# Nanobody replacements against a Massilia heavy-metal-associated domain

The target is a heavy-metal-associated domain-containing protein from Massilia.

Target sequence: MIHQNLQLAGVLDAAGVAKITKALRAIDGVAEAVASDGASRVGIVYDSDSTSAQEIAAVLERAGYPLHDKPKSGGGCCGACGGSGH

Starting nanobody, numbered sequentially along the chain: QVQLVESGGGSAQPGGSLRLSCAVSGSLAGLVYIGWFRQAPGKQRELVARIIIRKDTANYADSVKGRFTISRDNGWNTVYLQSNSLKPEDSAVYYCNVNLLDPETLEPYNYWGQGTQVTVSS

Predicted complex (target, then binder):
């Protein structure tokens, strides 16, 4: 079993906790999912033979709670500035 | 905080059966799974069977499917491994294992028993 702490882009309210824990627990191969109201982290335990980090991320995105781990390039604003003449 | 005591190990003939028991006590908040691992001399510790608490379903290693059955009492005070059609390659120390996910810190914890020897004569 793989244990992972997932960082969300946003902060959970009580409705968000209920929604994502229900959705994650429904995935075949997820043993447990735990989150708290006011937090932006989700603890998950899953079987990598039955599911994947990619499937888990897709479920969270469809639930409206995408992961934070899609970092934008550090020069996103500065890349536009550099391209525009800074 | 969690204490695990295995029993029921011993010697068996090929084709025989043993039932292992694990007495579970202590704080089980955040229990994710409970089960059995085994380790033969010169080998890595390997999964035998576990129960996923939230789903109340069992996972088995391919090497024991159809021969071993994991079960539990309703209070999770005892977990059993019924080991049928035993083979010499089943000879190992069998360990009870508990996995927790702390609901506040999200940290994993694993607890292990002392182990019970299973020996299947060749």
């Amino acid at each position: 079993m793989i244990h992972q702490n997932l960082q969300l882009a946003g902060v959970l309210d009580a409705a968000g906790v209920a929604k994502i824990t229900k959705a994650l627990r429904a995935i075949d191969g997820v043993a447990e999912a735990v989150a708290s109201d006011g937090a932006s982290r989700v603890g998950i335990v899953y079987d990598s033979d039955s599911t994947s980090a990619q499937e888990i991320a897709a479920v969270l995105e469809r639930a409206g709670y995408p992961l934070h781990d899609k970092p934008k390039s550090g020069g996103g604003c500065c890349g536009a500035c550099g391209g525009s003449g800074h | 905080q969690v204490q695990l005591v295995e029993s029921g190990g011993g010697s068996a003939q090929p084709g025989g059966s043993l039932r292992l028991s694990c007495a579970v006590s202590g704080s089980l908040a955040g229990l994710v799974y409970i089960g059995w691992f085994r380790q033969a001399p010169g080998k890595q510790r390997e999964l035998v069977a576990r129960i996923i608490i939230r789903k109340d379903t069992a996972n088995y290693a391919d090497s024991v499917k159809g021969r071993f059955t994991i079960s539990r009492d309703n209070g999770w005070n005892t977990v059993y491994l019924q080991s049928n059609s035993l083979k010499p390659e089943d000879s190992a120390v069998y360990y009870c294992n508990v996995n927790l996910l702390d609901p506040e810190t999200l940290e994993p914890y694993n607890y292990w028993g002392q182990g019970t020897q299973v020996t299947v004569s060749s």

All structures and binding effects here are computational predictions, not laboratory measurements.

## Round 1: Y33L/R54P/K55Y/E107L

In the binder, Tyr33 rests on target Met1, and Glu107 has no steady partner. Arg54 forms a salt bridge with target Glu32 while lying against the like-charged Arg25. Lys55 hydrogen-bonds to the backbone of target Ile27 and Val30.

If tested, this variant should come out far behind the starting design. It has no reliable pose, plausibly because CDR2 gives up its salt bridge and lysine hydrogen bonds together.

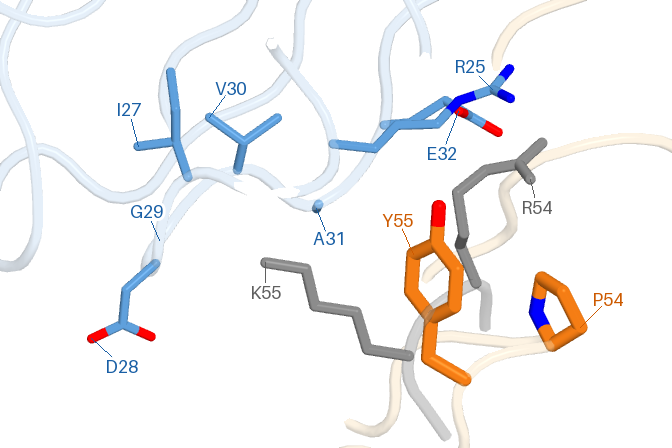
K55Y and R54P overlaid on the earlier pose near target Arg25, Ile27 and Glu32, with old side chains gray, new ones orange and target residues blue. In every panel, a dashed line is a polar contact in that particular model; the text goes by what most predictions agree on, which may be fewer bonds.

## Round 2: V32T/R54E

Binder Val32 sits against target Glu32 and Val45, while Arg54 pairs with that same glutamate.

Here the replacements sharply lower predicted binding. The pose becomes uncertain. Target Glu32 may repel the new glutamate, and threonine makes a hydrophobic contact more polar.

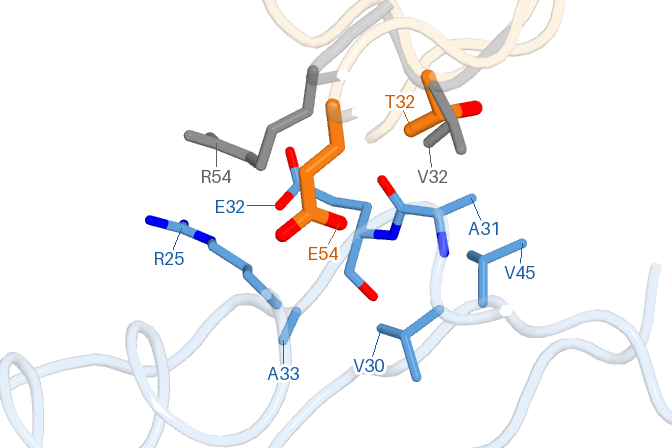
R54E and V32T overlaid on the earlier pose near target Arg25, Glu32 and Val45.

## Round 3: L31V/A58T/T105N/P108V

Binder Leu31 and Ala58 have no steady partners, Thr105 grazes target Arg41, and Pro108 leans on target His3.

With these replacements, modelled binding rises, and all four carry forward. Val108 keeps the His3 contact; the other three make no lasting contact. Binder Leu101 trades target His3 for Ile44, while Pro103 gains contact with target Val34 and a backbone hydrogen bond to Ser36. CDR3 may be settling better, though no single replacement can take the credit.

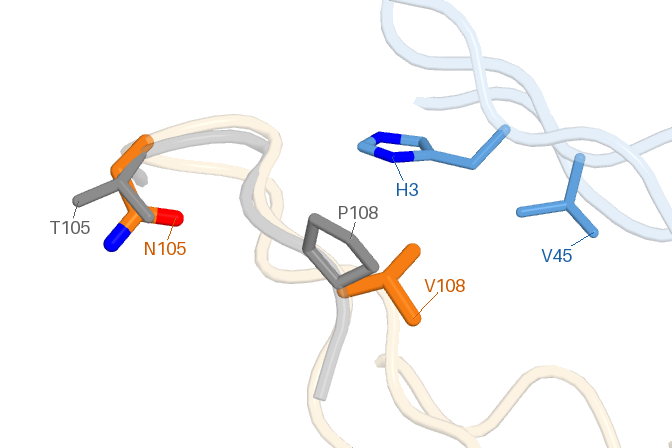
P108V and T105N with target His3 and Val45.

## Round 4: R54Y/P103V

Binder Arg54 touches target Arg25 and Glu32; Pro103 meets target Val34 and Ser36.

The variant gives a predicted loss of affinity. Val103 keeps proline's interactions and adds target Ala35, but Tyr54 retains only Arg25. Losing all contact with Glu32 is the likelier cost.

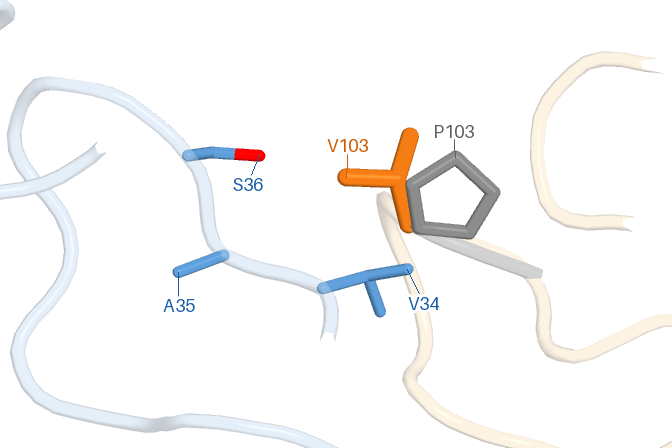
P103V with target Val34, Ala35 and Ser36.

## Round 5: Y33R/R50K/R54P/K55R

Binder Tyr33 and Arg50 brush target Met1, and Arg54 pairs with target Glu32. Lys55 now hydrogen-bonds to the target backbone at Arg25, Ile27, Asp28 and Val30.

Against the running best, this variant is at a large disadvantage in predicted binding. No dependable pose emerges. Proline may distort CDR2, and arginine's broad tip may not fit where lysine's compact amine does.

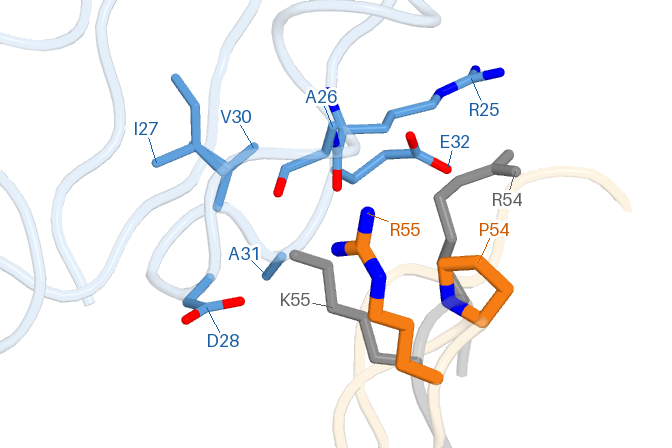
K55R and R54P overlaid on the earlier pose near target Arg25, Ile27, Asp28 and Glu32.

## Round 6: R54K/D102L

Binder Arg54 lies against target Arg25 and Glu32, and Asp102 skims target Val34.

Benchmarked against the running best, the variant ranks far lower for predicted binding. Its placement is unresolved. Keeping a positive charge at 54 is not enough here, although Leu102 could equally be responsible.

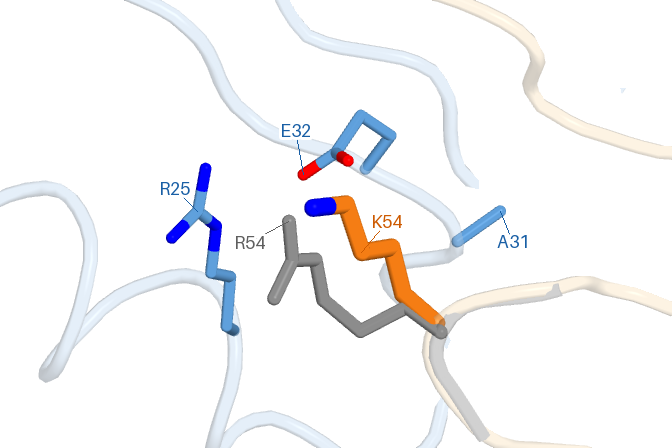
R54K overlaid on the earlier pose near target Arg25, Ala31 and Glu32.

## Round 7: N59R/L101M/P103E/L106F

Binder Asn59 grazes target Met1, Leu101 covers target Val34, Gly43 and Ile44, and Pro103 meets Val34 and Ser36. Leu106 lies across target Asn5 and Arg41 to Gly43, with a backbone hydrogen bond to His3.

If tested, this variant should fall behind the running best. Yet Arg59 gains a salt bridge with target Asp47, Met101 adds Val45, and Glu103 preserves proline's contacts. Phe106 exchanges target Asn5 for Val34 and Ala35. These contacts do not explain the decline.

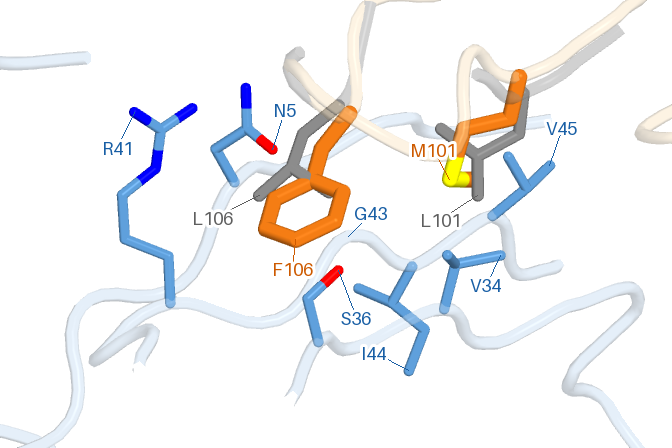
L106F and L101M with target Asn5, Val34, Arg41 and Val45.

## Round 8: V32F/Y33R/K55D/L106V

Binder Val32 touches target Ala31, Glu32 and Val45, and Tyr33 brushes Met1. Lys55 binds the target backbone around Ile27, while Leu106 spans Asn5 and Arg41 to Gly43.

Here predicted binding drops steeply. No pose is trustworthy. Aspartate cannot donate lysine's hydrogen bonds to backbone carbonyls, and phenylalanine may crowd the space valine occupies.

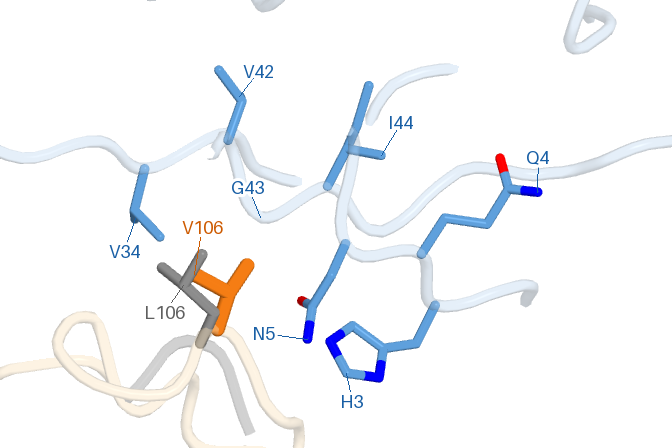
L106V overlaid on the earlier pose near target His3, Asn5 and Gly43.

## Round 9: V32H/R50Y/L101V/D102F

Binder Val32 and Leu101 cover neighbouring target strands, around Glu32 and Gly43 respectively. Arg50 lightly touches target Met1, and Asp102 target Val34.

With this set, binding falls heavily, according to the model. The docking is uncertain. Polar histidine and shorter valine may both weaken the hydrophobic fit.

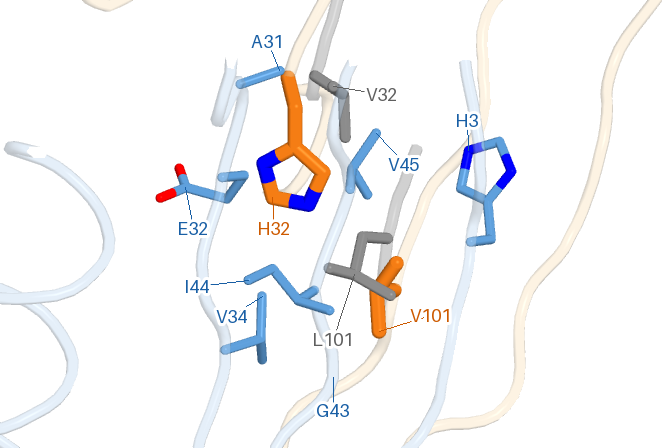
L101V and V32H with target Glu32, Val34, Gly43 and Val45.

## Round 10: Y33H/R54W/P103V/L106V

Binder Tyr33 skims target Met1, and Arg54 pairs with Glu32. Pro103 and Leu106 contact the target around Val34 and Gly43 respectively.

The variant brings a large predicted affinity loss. No convincing pose remains. Val103 still docked in round 4, so suspicion falls more on bulky Trp54, shortened Val106 or His33.

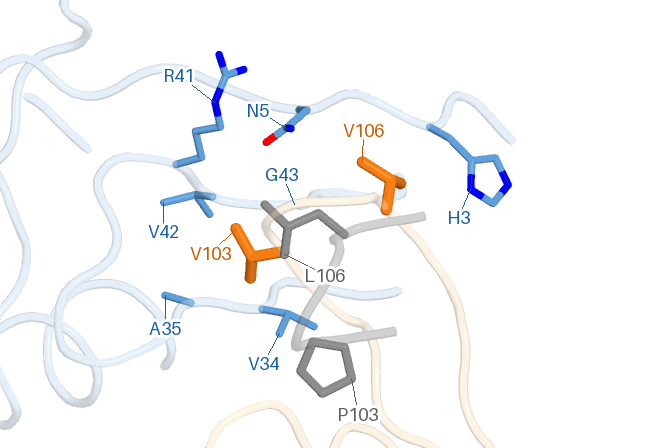
L106V and P103V with target Asn5, Val34 and Arg41.

## Round 11: L100R/D102S

Binder Leu100 has no steady target partner, and Asp102 only grazes target Val34.

Against the running best, the predicted advantage goes to the variant, and both replacements carry forward. Arg100 makes no lasting contact, and Ser102 still grazes Val34. Between them, Leu101 gains target Glu32, while Pro103 loses Val34. A shifted loop or a more positive charge near Glu32 might help, but neither is established.

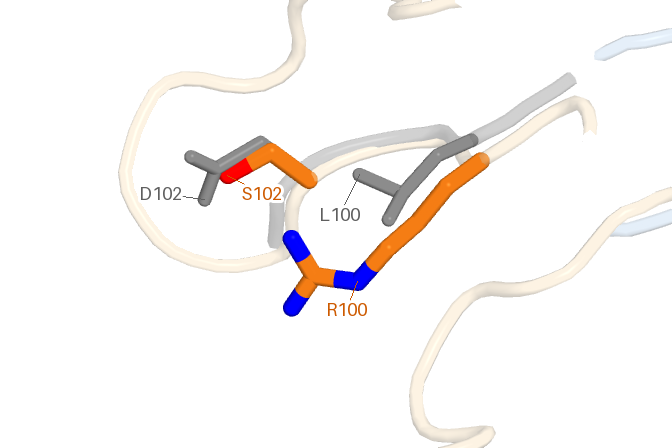
D102S and L100R, with no target residue close enough to be drawn.

## Round 12: V32M/L101H

Binder Val32 touches target Glu32 and Val45; Leu101 now covers target Glu32, Val34 and Gly43 to Val45.

Compared with the running best, the variant ranks far lower in modelled binding. Its pose is unreliable. Methionine may be too long, and histidine too polar, for this shared patch.

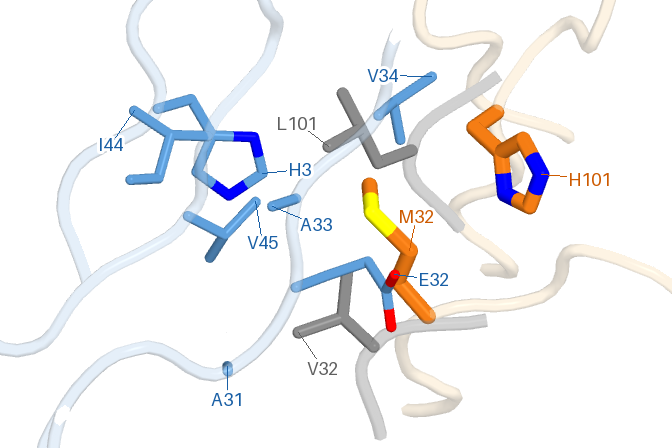
L101H and V32M with target Glu32, Val34, Ile44 and Val45.

## Round 13: R54F/L101D

Binder Arg54 and Leu101 both contact target Glu32, with the leucine also covering Val34 and Val45.

If tested, this variant should finish far behind the running best. It finds no dependable placement. Aspartate would put a negative charge against hydrophobic residues and beside target Glu32, while phenylalanine removes the salt bridge.

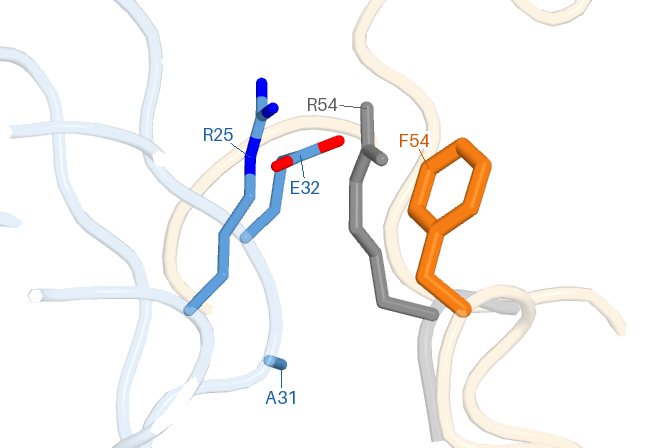
R54F overlaid on the earlier pose near target Arg25, Ala31 and Glu32.

## Round 14: R50I/R54I

Binder Arg50 brushes target Met1, and Arg54 sits between attraction to target Glu32 and repulsion from Arg25.

Here predicted binding holds about steady, and the running best stays. Ile50 has no steady partner, while Ile54 nestles against target Arg25, Ala31 and Glu32. Binder Pro103 regains target Val34, and Leu106 adds a backbone hydrogen bond to Asn5. The salt bridge is therefore dispensable in this combination, perhaps offset by close packing and relief from repulsion.

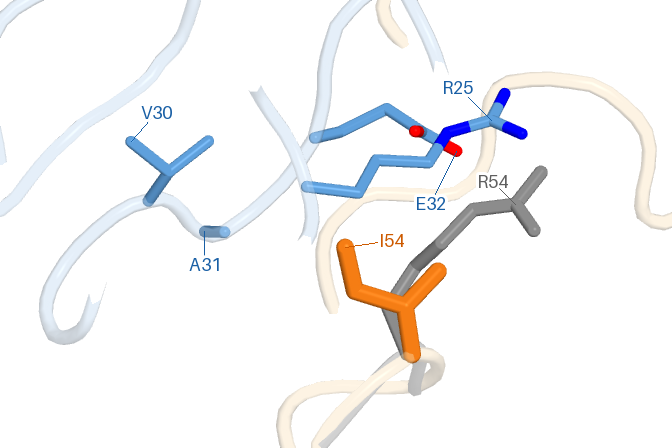
R54I with target Arg25, Ala31 and Glu32.

## Round 15: R54M/L101A

Binder Arg54 meets target Arg25 and Glu32, and Leu101 spans the strands carrying target Val34 and Gly43.

With this pair, modelled binding drops greatly. No pose is well supported. Since isoleucine was tolerated at 54, a gap left by small Ala101 is the stronger suspect, though methionine is not cleared.

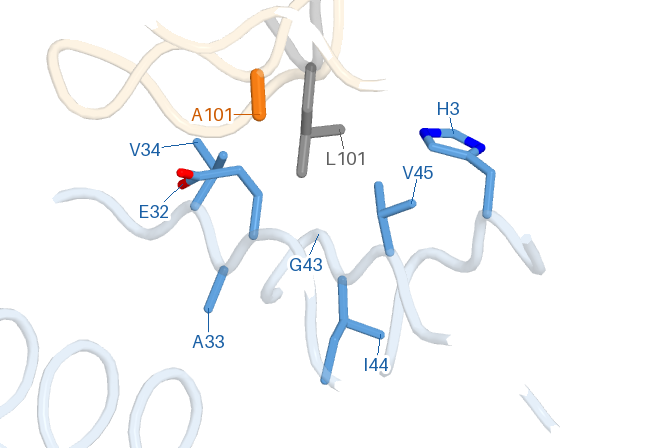
L101A with target Glu32, Val34, Gly43 and Val45.

## Round 16: G30S/V32W/R50D/I52L

Binder Gly30 skims target Glu32 and Val34, and Val32 touches Glu32 and Val45. Arg50 grazes target Met1, while Ile52 rests on Met1 and Ala31.

The predicted result is a large affinity loss. The complex has no clear arrangement. Tryptophan is probably too bulky for valine's space, although the other replacements may contribute.

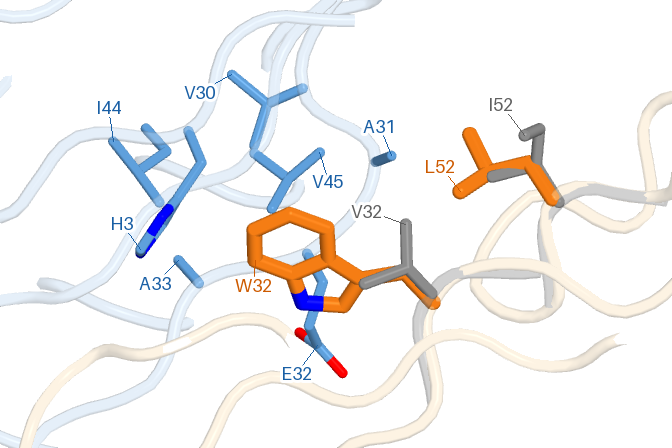
V32W and I52L overlaid on the earlier pose near target Ala31, Glu32 and Val45.

## Round 17: I52D/R54F/N59L/L101G

Binder Ile52 touches target Met1 and Ala31, Arg54 pairs with Glu32, and Asn59 brushes Met1. Leu101 covers the target around Val34 and Gly43.

Against the running best, the variant is at a heavy predicted disadvantage. Its docking is unresolved. Aspartate and glycine remove hydrophobic side chains from separate patches, which probably leaves too little grip.

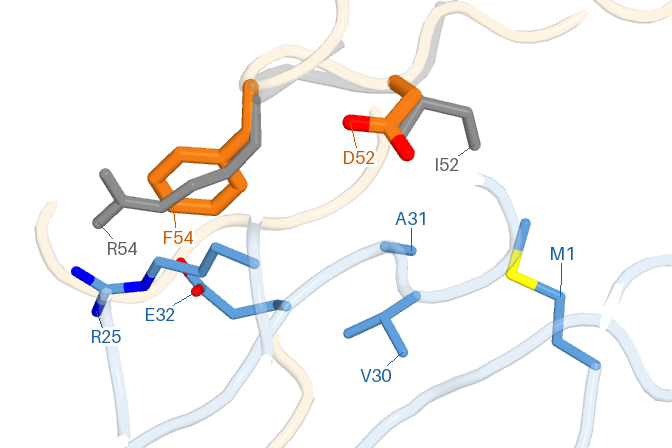
R54F and I52D overlaid on the earlier pose near target Met1, Arg25, Ala31 and Glu32.

## Round 18: I53V/T57R

Neither Ile53 nor Thr57, both in the binder's CDR2, touches the target steadily.

Benchmarked against the running best, the variant ranks higher for predicted binding, and both replacements carry forward. Val53 still has no steady partner, while Arg57 lightly touches target Asp28. Binder Lys55 now rests against Asp28, and Pro103 regains target Val34. Positive charge near that aspartate may help, but arginine's effect is not isolated.

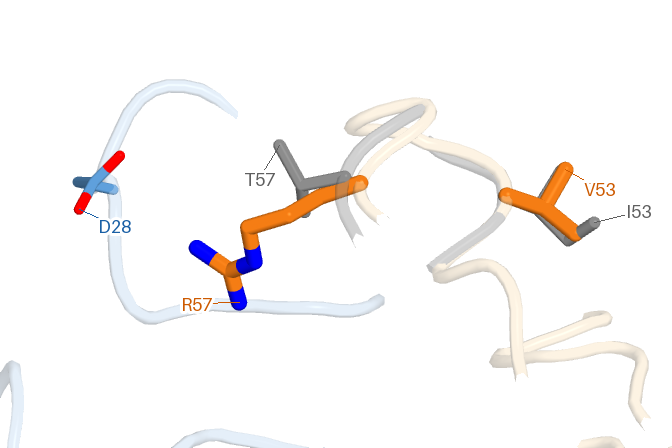
T57R and I53V with target Asp28.

## Round 19: G30P/I52P/R57L/V108N

Binder Gly30 grazes target Glu32 and Val34, and Ile52 rests on Met1 and Ala31. Arg57 brushes target Asp28, and Val108 leans on His3.

If tested, this variant should land far behind the running best. Pro30 and Asn108 keep their predecessors' contacts, but Pro52 only skims its partners. Leu57 meets target Met1 and Gly29. Binder Lys55 gains a hydrogen bond to the target Val30 backbone but stops resting against Asp28. A looser CDR2 fit is a plausible cause.

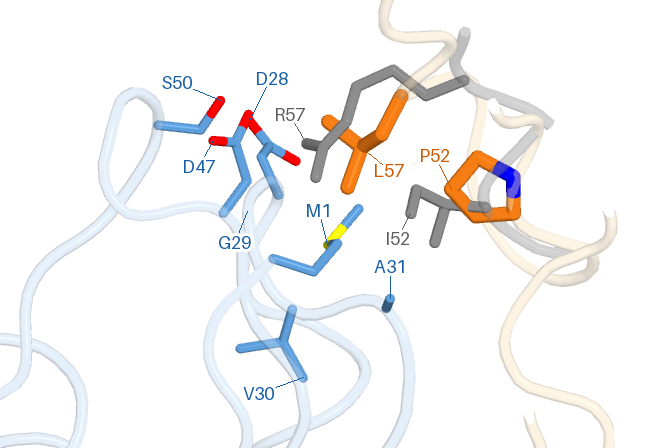
R57L and I52P, with the old binder overlaid on the new pose, near target Met1, Asp28, Gly29 and Ala31.

## What this target wants from a binder

The best design comes from round 18 and carries L31V/I53V/T57R/A58T/L100R/D102S/T105N/V108 in its sequence, the last from P108V. Its predicted binding is far better than the starting design's, and its interface is modelled with confidence.

Final sequence: QVQLVESGGGSAQPGGSLRLSCAVSGSLAGVVYIGWFRQAPGKQRELVARIIVRKDRTNYADSVKGRFTISRDNGWNTVYLQSNSLKPEDSAVYYCNVNRLSPENLEVYNYWGQGTQVTVSS

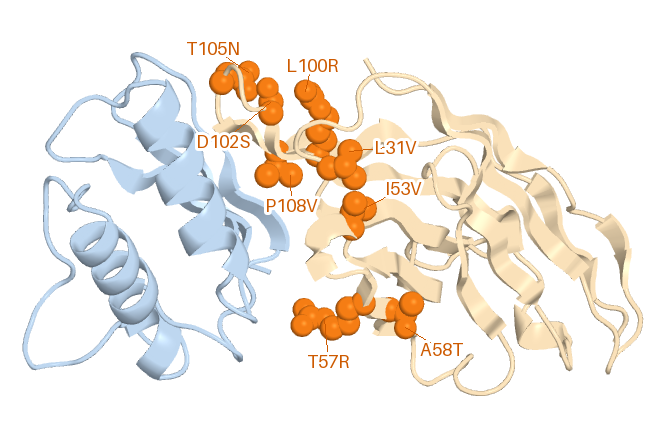
The whole final complex, with the target pale blue, the binder pale orange and side chains that differ from the start as orange spheres.

The predictions favor medium-sized hydrophobic side chains against the target's strands. Binder Val32 and Leu101 share target Glu32 and Val45, with Leu101 extending to Val34, Gly43 and Ile44. Ile52 covers target Met1 and Ala31, Leu106 lies across Asn5, Val34 and Arg41 to Gly43, and Val108 meets His3. Backbone hydrogen bonds from binder Pro103 and Leu106 reach target Ser36 and His3.

In CDR2, they favor Lys55 donating hydrogen bonds to the target backbone at Arg25 and Ile27, with Arg57 near target Asp28. Binder position 54 suits arginine paired with target Glu32, or isoleucine when accompanied by R50I.

They argue against bulky or polar residues at binder position 32, small or polar ones at 101, and aromatics, proline or glutamate at 54. Every variant altering 32, 52, 55, 101 or 106 fares worse, though always with other replacements alongside. The predicted gains come from keeping those residues and adjusting positions around them.